# Designing a minibinder for a molybdopterin converting factor

The target is the small subunit of molybdopterin converting factor from Nitrososphaerota.

Target sequence: MKCHIDLLEMALTVNFYSSYLRRAAGGETIRLEESPRTVRELLDLLAAKLGKSFEELVYDPRQKTLKRAIVLLVNGHSIKMLKGLDTPLHPDDNVSIDTVEVIEVVGGG

Starting binder sequence: MSVRNEMIRILLEMLEEARRGGSREEFQRTFNEFIKLLRAVLQGDDPDDITPDTLVQFVEYLQIIVDYYVNGEGAEAFERALEDLRRLAA

Here is the predicted structure of the unmutated complex.
Amino acid sequence: MKCHIDLLEMALTVNFYSSYLRRAAGGETIRLEESPRTVRELLDLLAAKLGKSFEELVYDPRQKTLKRAIVLLVNGHSIKMLKGLDTPLHPDDNVSIDTVEVIEVVGGG
Amino acid sequence: MSVRNEMIRILLEMLEEARRGGSREEFQRTFNEFIKLLRAVLQGDDPDDITPDTLVQFVEYLQIIVDYYVNGEGAEAFERALEDLRRLAA
Repeated sequence: MKCHIDLLEMALTVNFYSSYLRRAAGGETIRLEESPRTVRELLDLLAAKLGKSFEELVYDPRQKTLKRAIVLLVNGHSIKMLKGLDTPLHPDDNVSIDTVEVIEVVGGG
Repeated sequence: MSVRNEMIRILLEMLEEARRGGSREEFQRTFNEFIKLLRAVLQGDDPDDITPDTLVQFVEYLQIIVDYYVNGEGAEAFERALEDLRRLAA
């Protein structure tokens, strides 16, 4: 059933501030039709959608842990200043994931 | 002033705010200044003197400062970050 509720339907926006992750995701922003209720659920969804690139750079879905150089913001606020991975999310929230990707270079030498 | 030196200055400011228990609004404002510079670097404003490893280190300092500010956790890491940042600023 199609309806005009699309004007009232607000998709969660995820912005990536990482050149490598943006290339893997095909853009700067992902808009999600799902409605994850917490940051943890969001990260699990992103791992499923983006696969190994996201798991290697951002989030280990088996251990439920963020990688070391990740800044995750909900509406401009660090989740460390909120409820961490249990921070609640709403459909019109803006989430940003700022990551410094360090590709380990095996030194020839 | 280079972006590297400005990031160090902001991290030191944020660290001192965390140490004295500054207001949430004060801390958030300084945090936002750091994020603005971080994003400029991540989006291709390529500052002269920041390597990826250095940028990772600065983000790790940020996280240590935030952990200390919120919960008083990681006092040893916090003090080491202070020592490191002061050395880098000298």

Every structure and every conclusion about binding here comes from computational prediction, not from measurement.

## Trial 1: I35T and P52I

Binder Ile35, in helix 2, grazes the target's Val71, Leu73 and Asp98, while Pro52, in helix 3, brushes target Val100 and Val102. What happens when they become threonine and isoleucine?

Result: The pair is predicted to diminish binding sharply, and no reliable complex emerges. Threonine may be too polar for a largely hydrophobic patch, or losing proline may alter the backbone. The starting design remains the incumbent.

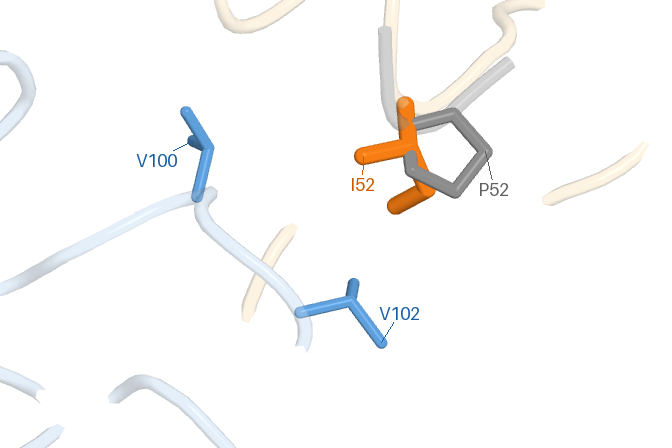
P52I beside target Val100 and Val102, with the old side chain gray, the new one orange and target residues blue. These views use one predicted model apiece and draw its polar contacts as dashes; the discussion ignores those that don't recur across predictions.

## Trial 2: I50M

Ile50 lies in a binder loop and makes no lasting contact with the target. Does a more flexible methionine matter here?

Result: Predicted binding is essentially unchanged, and the incumbent stays. Methionine does not engage the target either, which probably explains the indifference.

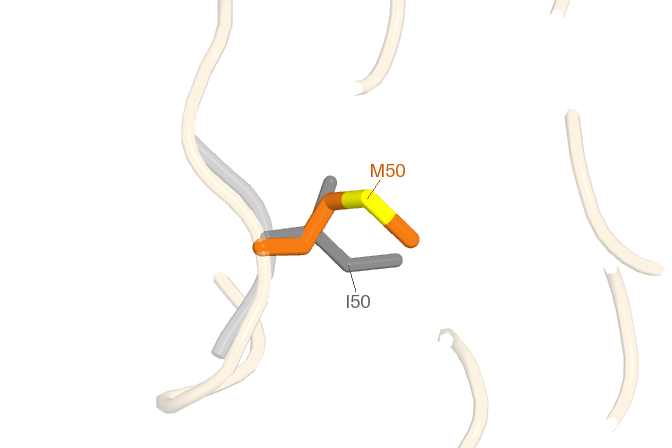
I50M, with no target residue near enough to be drawn.

## Trial 3: L62F

Binder Leu62, in helix 3, only skims Val71 on a target strand. How does an aromatic ring fare in its place?

Result: A large predicted loss, with no dependable binding pose. A light contact need not mean spare room, and the rigid ring may crowd either the target or the binder's own core. The substitution is dropped.

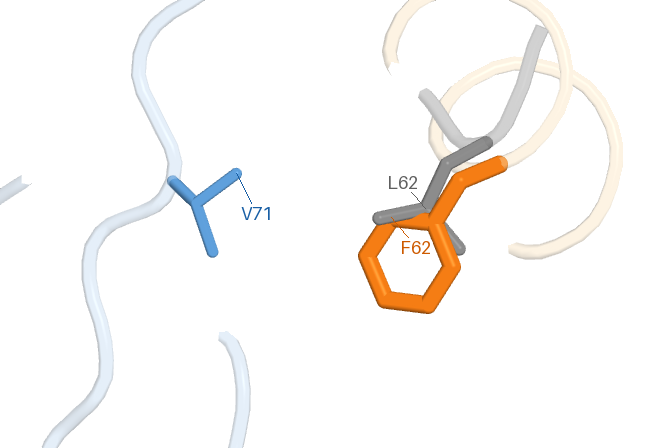
L62F next to target Val71.

## Trial 4: E60M and Q63K

In binder helix 3, Glu60 forms a salt bridge with target Arg68, while Gln63 hydrogen-bonds to the backbone of target Ile70 and rests against Lys80. What follows from methionine at 60 and lysine at 63?

Result: The pair is expected to reduce affinity greatly and is set aside. The binder cannot be placed with confidence. Removing an acid and adding a base plausibly suits this positively charged patch poorly, though the two effects cannot be separated.

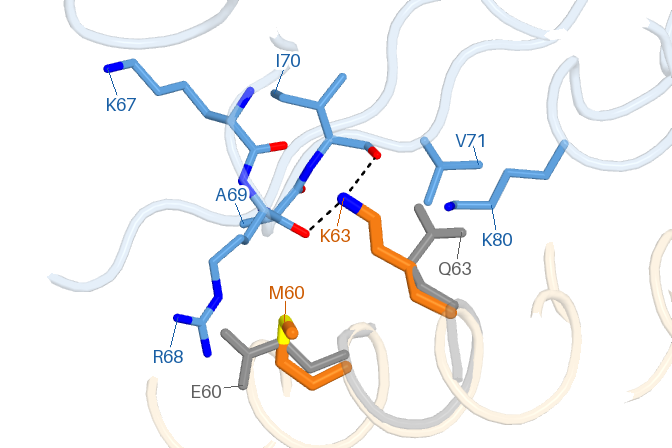
E60M and Q63K with target residues including Arg68, Ile70 and Lys80.

## Trial 5: P52N and Q63G

Binder Pro52 lightly touches target Val100 and Val102, and Gln63 contacts Ile70 and Lys80. What if the first becomes a polar asparagine and the second loses its side chain?

Result: The pair is predicted to boost binding, and this design becomes the incumbent. Asn52 packs against Val102, while Gly63 gives up the hydrogen bond and only grazes Lys80. Binder Val59 gains contact with target Val100, Leu42 shifts from target Thr99 to Asp98, and Arg39 loses its salt bridge to Asp98. Glycine may let the helix settle differently against the target, but neither substitution can be credited alone.

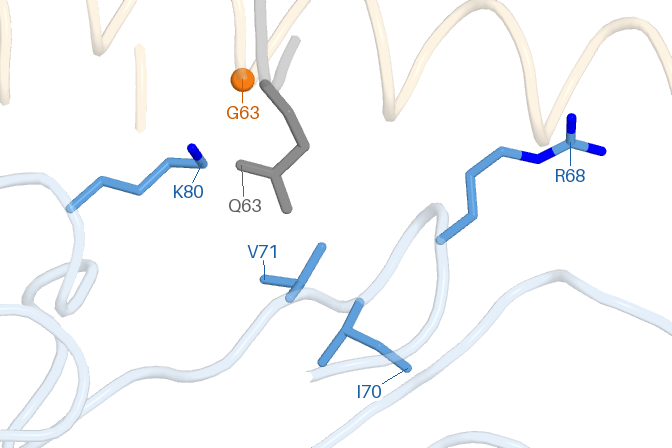
Q63G with target Arg68, Ile70, Val71 and Lys80.

## Trial 6: G63R and V70A

Binder Gly63 just reaches target Lys80, and Val70, further along helix 3, leans on Met81 in the same target helix. What do a long arginine and a short alanine do here?

Result: Affinity is expected to fall steeply, and no trustworthy pose is found. Arginine could crowd or repel Lys80, while alanine offers Met81 less hydrophobic surface. The incumbent stands.

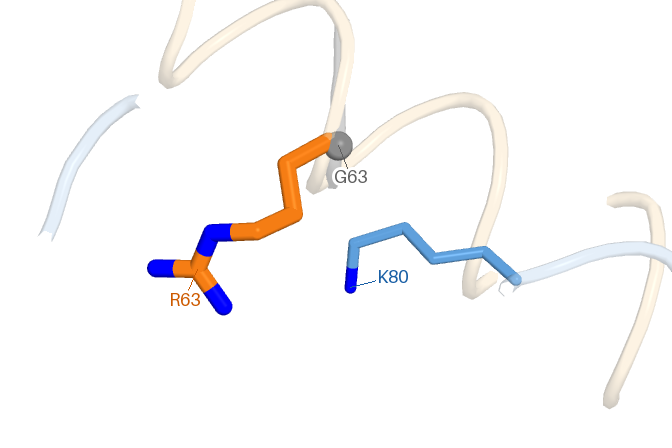
G63R near target Lys80, with the variant overlaid on the incumbent's pose.

## Trial 7: L38F and V56E

Leu38, in binder helix 2, brushes target Val71 and Val100. Val56, in helix 3, packs against the target loop at Val100 and Glu101. How do phenylalanine and glutamate compare?

Result: This is a large predicted loss, without a credible complex, so neither is kept. Glutamate would put a negative charge beside a hydrophobic residue and another acid. The larger ring at 38 may also fit badly.

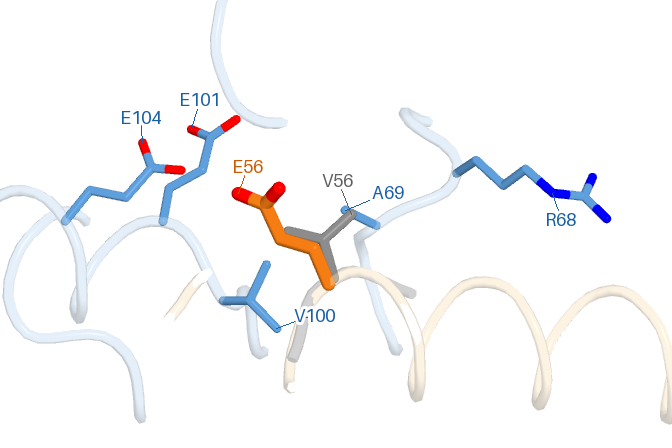
V56E with target Arg68, Ala69, Val100, Glu101 and Glu104.

## Trial 8: F27L and D67E

Phe27, in binder helix 2, lies against target Met81, and Asp67, in helix 3, forms a salt bridge with target Lys80. Both substitutions preserve the general chemistry, so what effect do they have?

Result: Together they are predicted to diminish binding severely, leaving the pose uncertain. Leucine lacks the aromatic face that often suits methionine, and glutamate's extra length may misplace the charge. Either could be responsible, and both are discarded.

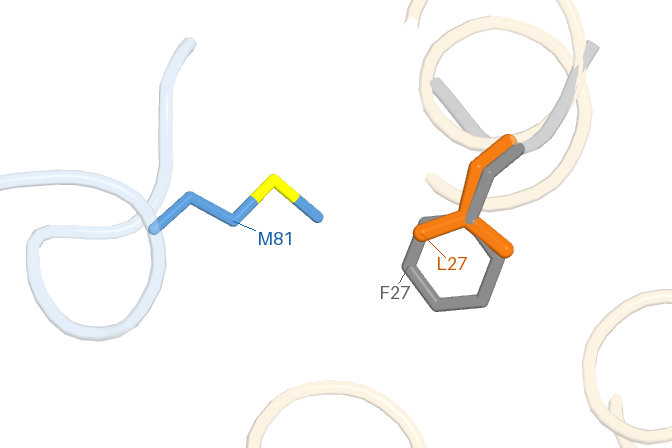
F27L beside target Met81.

## Trial 9: V66I

Binder Val66, in helix 3, packs against target Lys80 and Met81. What difference does one more carbon make?

Result: Isoleucine is expected to enhance affinity and joins Asn52 and Gly63 in the new incumbent. Ile66 keeps the contact with Lys80 but not with Met81, and binder Val59 now also packs against target Val71. The slightly larger side chain may fit the hydrocarbon stretch of the lysine better and subtly reseat the helix.

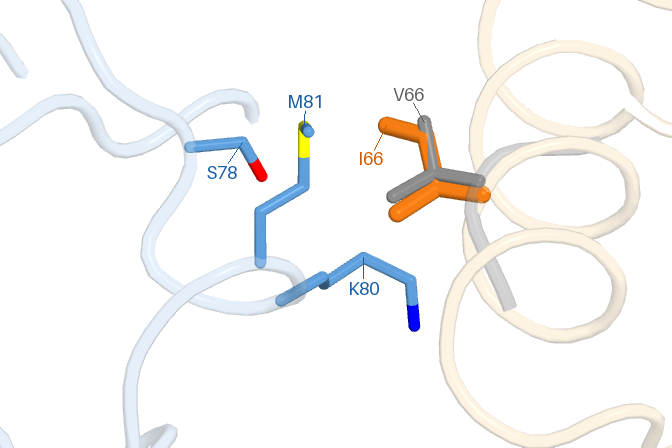
V66I with target Ser78, Lys80 and Met81.

## Trial 10: E60A

Binder Glu60 pairs with Arg68 in a target loop. What happens when alanine replaces it and nothing else changes?

Result: A predicted loss, so the incumbent keeps its glutamate. Ala60 has no persistent contact with the target. The salt bridge therefore appears to contribute, and its removal may account for part of the larger loss in trial 4.

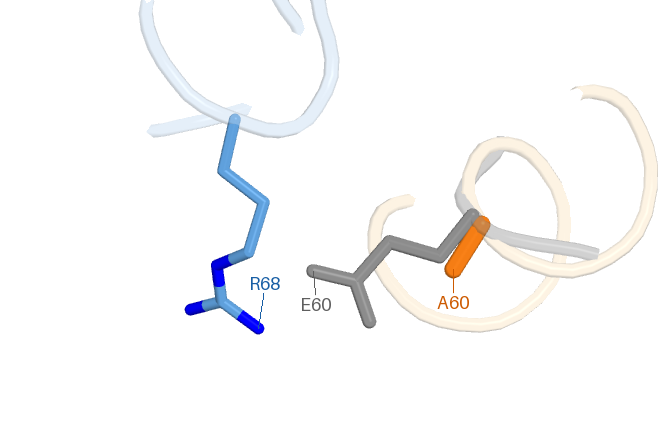
E60A opposite target Arg68.

## Trial 11: Q28I and N52I

Gln28, in binder helix 2, hydrogen-bonds to the backbone of target Gly76 and to His77, against which it also packs. In the incumbent, Asn52 hydrogen-bonds to the backbone of target Val100 and touches Glu104. How does isoleucine fare at both sites?

Result: The pair is expected to reduce affinity drastically and is rejected. No well-defined pose appears. An isoleucine side chain cannot form hydrogen bonds, so polar groups on both target loops would probably lose their partners.

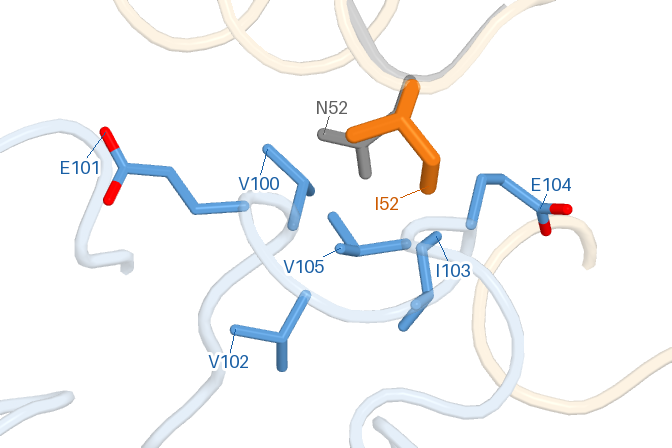
N52I along the target stretch from Val100 to Val105, with the variant overlaid on the incumbent's pose.

## Trial 12: F31A

Binder Phe31, in helix 2, rests on target Leu73 and Ser78. What comes of trimming it to a methyl group?

Result: Binding is predicted to diminish greatly, and the model finds no convincing placement. The ring likely covers a patch around Leu73 that alanine cannot reach. Phe31 stays.

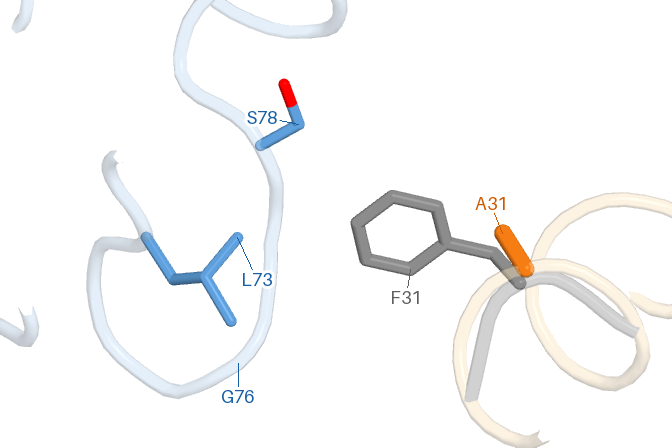
F31A with target Leu73, Gly76 and Ser78, the variant overlaid on the incumbent's pose.

## Trial 13: G63W and Y69W

In binder helix 3, Gly63 grazes target Lys80 and Tyr69 packs against target Met81. What does tryptophan do at both positions?

Result: The outcome is a large predicted loss, and the incumbent holds. Trp63 hydrogen-bonds to the backbone of target Arg68 and packs against Val71 and Lys80, but Trp69 only skims Met81. Binder Arg24 loses target Met81, Leu42 loses target Tyr17, and Asn52 loses its bond to Val100. The added bulk may win local contacts at the expense of the overall fit.

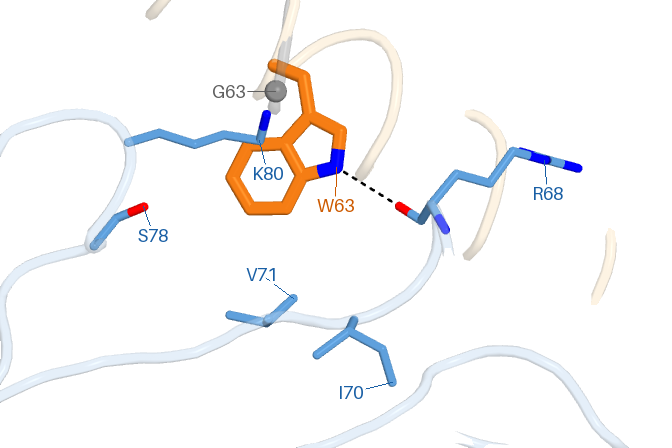
G63W with target Arg68, Ile70, Val71, Ser78 and Lys80.

## Trial 14: L38N

Binder Leu38 makes only glancing contact with target Val71 and Val100. What changes with a polar residue of similar size?

Result: Asparagine is expected to reduce affinity and is not adopted. It only brushes target Asp98. Binder Arg39 regains its salt bridge to Asp98 and Leu42 touches Thr99 again, but Ile35 loses target Leu73, Val56 loses Glu101, and Asn52 loses its hydrogen bond. Leucine probably supports the hydrophobic packing more than its light contacts suggest.

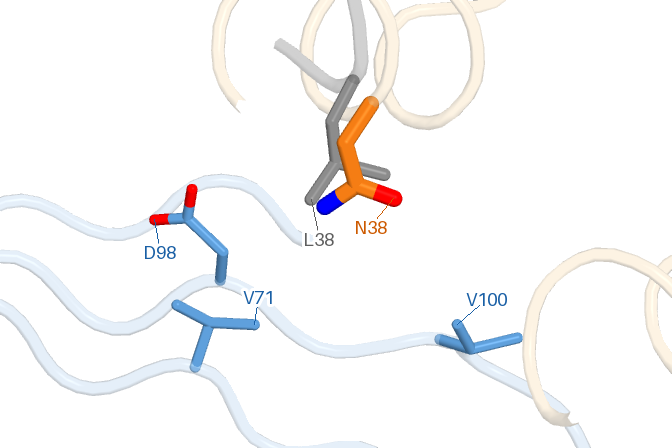
L38N with target Val71, Asp98 and Val100.

## Trial 15: N52D and V56A

Binder Asn52 bonds to the backbone of target Val100 and touches Glu104, while Val56 packs against Val100 and Glu101. How does this loop receive an aspartate and an alanine?

Result: The pair is predicted to diminish binding, leaving the incumbent in place. Both new residues merely graze Val100 and nearby target residues. Aspartate cannot donate a side-chain hydrogen bond and brings negative charge to an acidic loop, while alanine fills less space. Either could explain the looser contact.

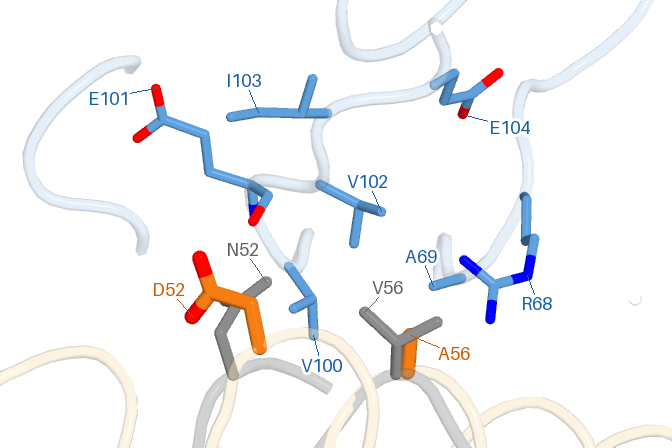
N52D and V56A with target Arg68, Ala69 and the stretch from Val100 to Glu104.

## Trial 16: F31L

Binder Phe31 covers target Leu73 and Ser78. How does leucine, sizeable and hydrophobic but not aromatic, compare?

Result: Another large predicted loss, so phenylalanine is retained. Leu31 leaves both partners and only brushes target Met81, and binder Asn52 loses its bond to Val100. Taken with the alanine variant, this suggests that the site needs the ring's reach and flat shape as well as hydrophobicity.

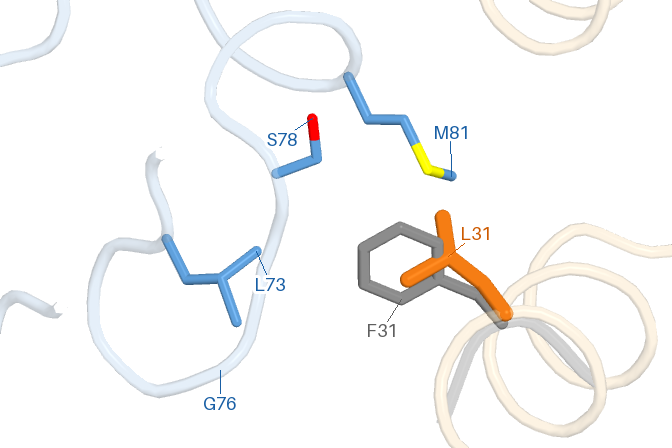
F31L with target Leu73, Gly76, Ser78 and Met81.

## Trial 17: R39I and D67Y

Arg39, in binder helix 2, packs against target Tyr17 and hydrogen-bonds to Ser96. Binder Asp67 pairs with target Lys80. What happens when both charged residues become neutral?

Result: The pair is expected to reduce affinity sharply, with no reliable pose, and is not carried forward. Isoleucine cannot bond to Ser96, and tyrosine cannot form the salt bridge. The share of each substitution is unknown.

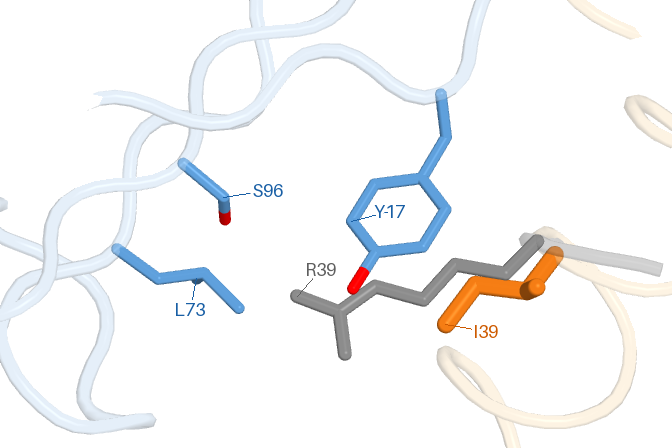
R39I with target Tyr17, Leu73 and Ser96, the variant overlaid on the incumbent's pose.

## Trial 18: R24E and R39H

In binder helix 2, Arg24 lies against target Met81, and Arg39 contacts target Tyr17 and Ser96. What is the effect of glutamate at 24 and histidine at 39?

Result: Predicted binding stays about level, and the incumbent is unchanged. Glu24 makes no steady contact, and His39 keeps Tyr17 but not Ser96. Binder Asn52 trades its bond to Val100 for packing against Val102. Neither arginine seems essential, which hints that trial 17 suffers from losing Asp67 or from isoleucine's shape.

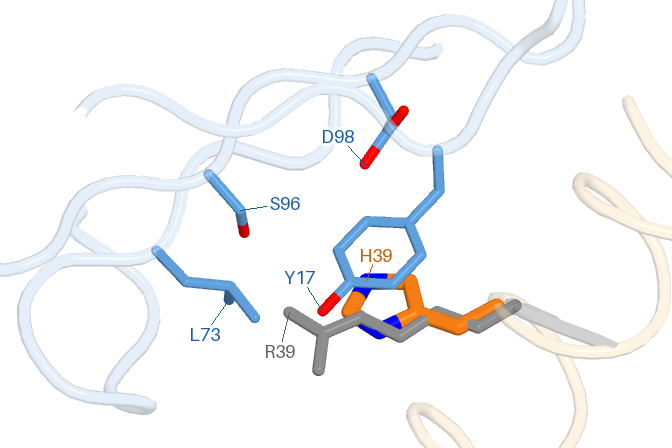
R39H with target Tyr17, Leu73, Ser96 and Asp98.

## What this target wants from a binder

The best design is the one from trial 9, carrying P52N, Q63G and V66I. It shows a large predicted gain over the start, and its interface is modelled with confidence.

Final binder sequence: MSVRNEMIRILLEMLEEARRGGSREEFQRTFNEFIKLLRAVLQGDDPDDITNDTLVQFVEYLGIIIDYYVNGEGAEAFERALEDLRRLAA

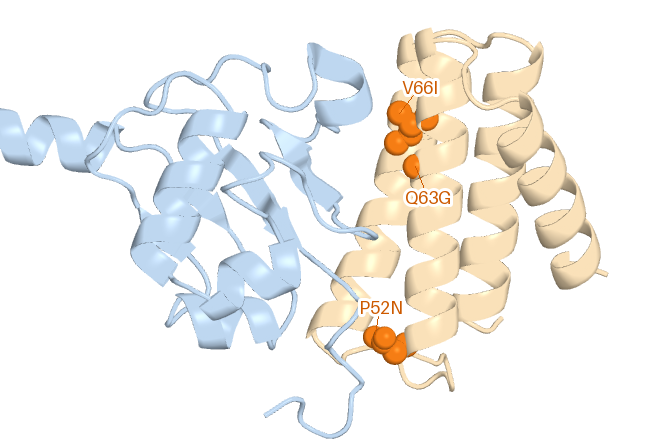
The whole final complex, with the target pale blue, the binder pale orange and side chains that differ from the start as orange spheres.

The predictions favor a close hydrophobic fit from binder helices 2 and 3. The clearest evidence supports phenylalanine at 31 over target Leu73 and Ser78, isoleucine at 66 against Lys80, and leucine at 38 and 62 near Val71. In the modelled complex, binder Phe27, Tyr69 and Val70 surround target Met81, while Leu42, Leu55, Val56 and Val59 gather around Val100, though none of these is tested alone.

Among polar contacts, the predictions favor glutamate at binder position 60, facing target Arg68. Less directly, they support Asp67 opposite Lys80 and Gln28 at Gly76 and His77. Asparagine at 52 and glycine at 63 are favored as a pair, although the Asn52 hydrogen bond seems dispensable. Binder positions 24, 39 and 50 tolerate at least some change.

The predictions argue against shrinking Phe31, removing the charge at 60, making 38 polar or placing a ring at 62. Judging only from paired substitutions, it also seems best to avoid bulky or positive residues at 63, isoleucine at 52, and acids facing the target loop that carries Glu101 and Glu104.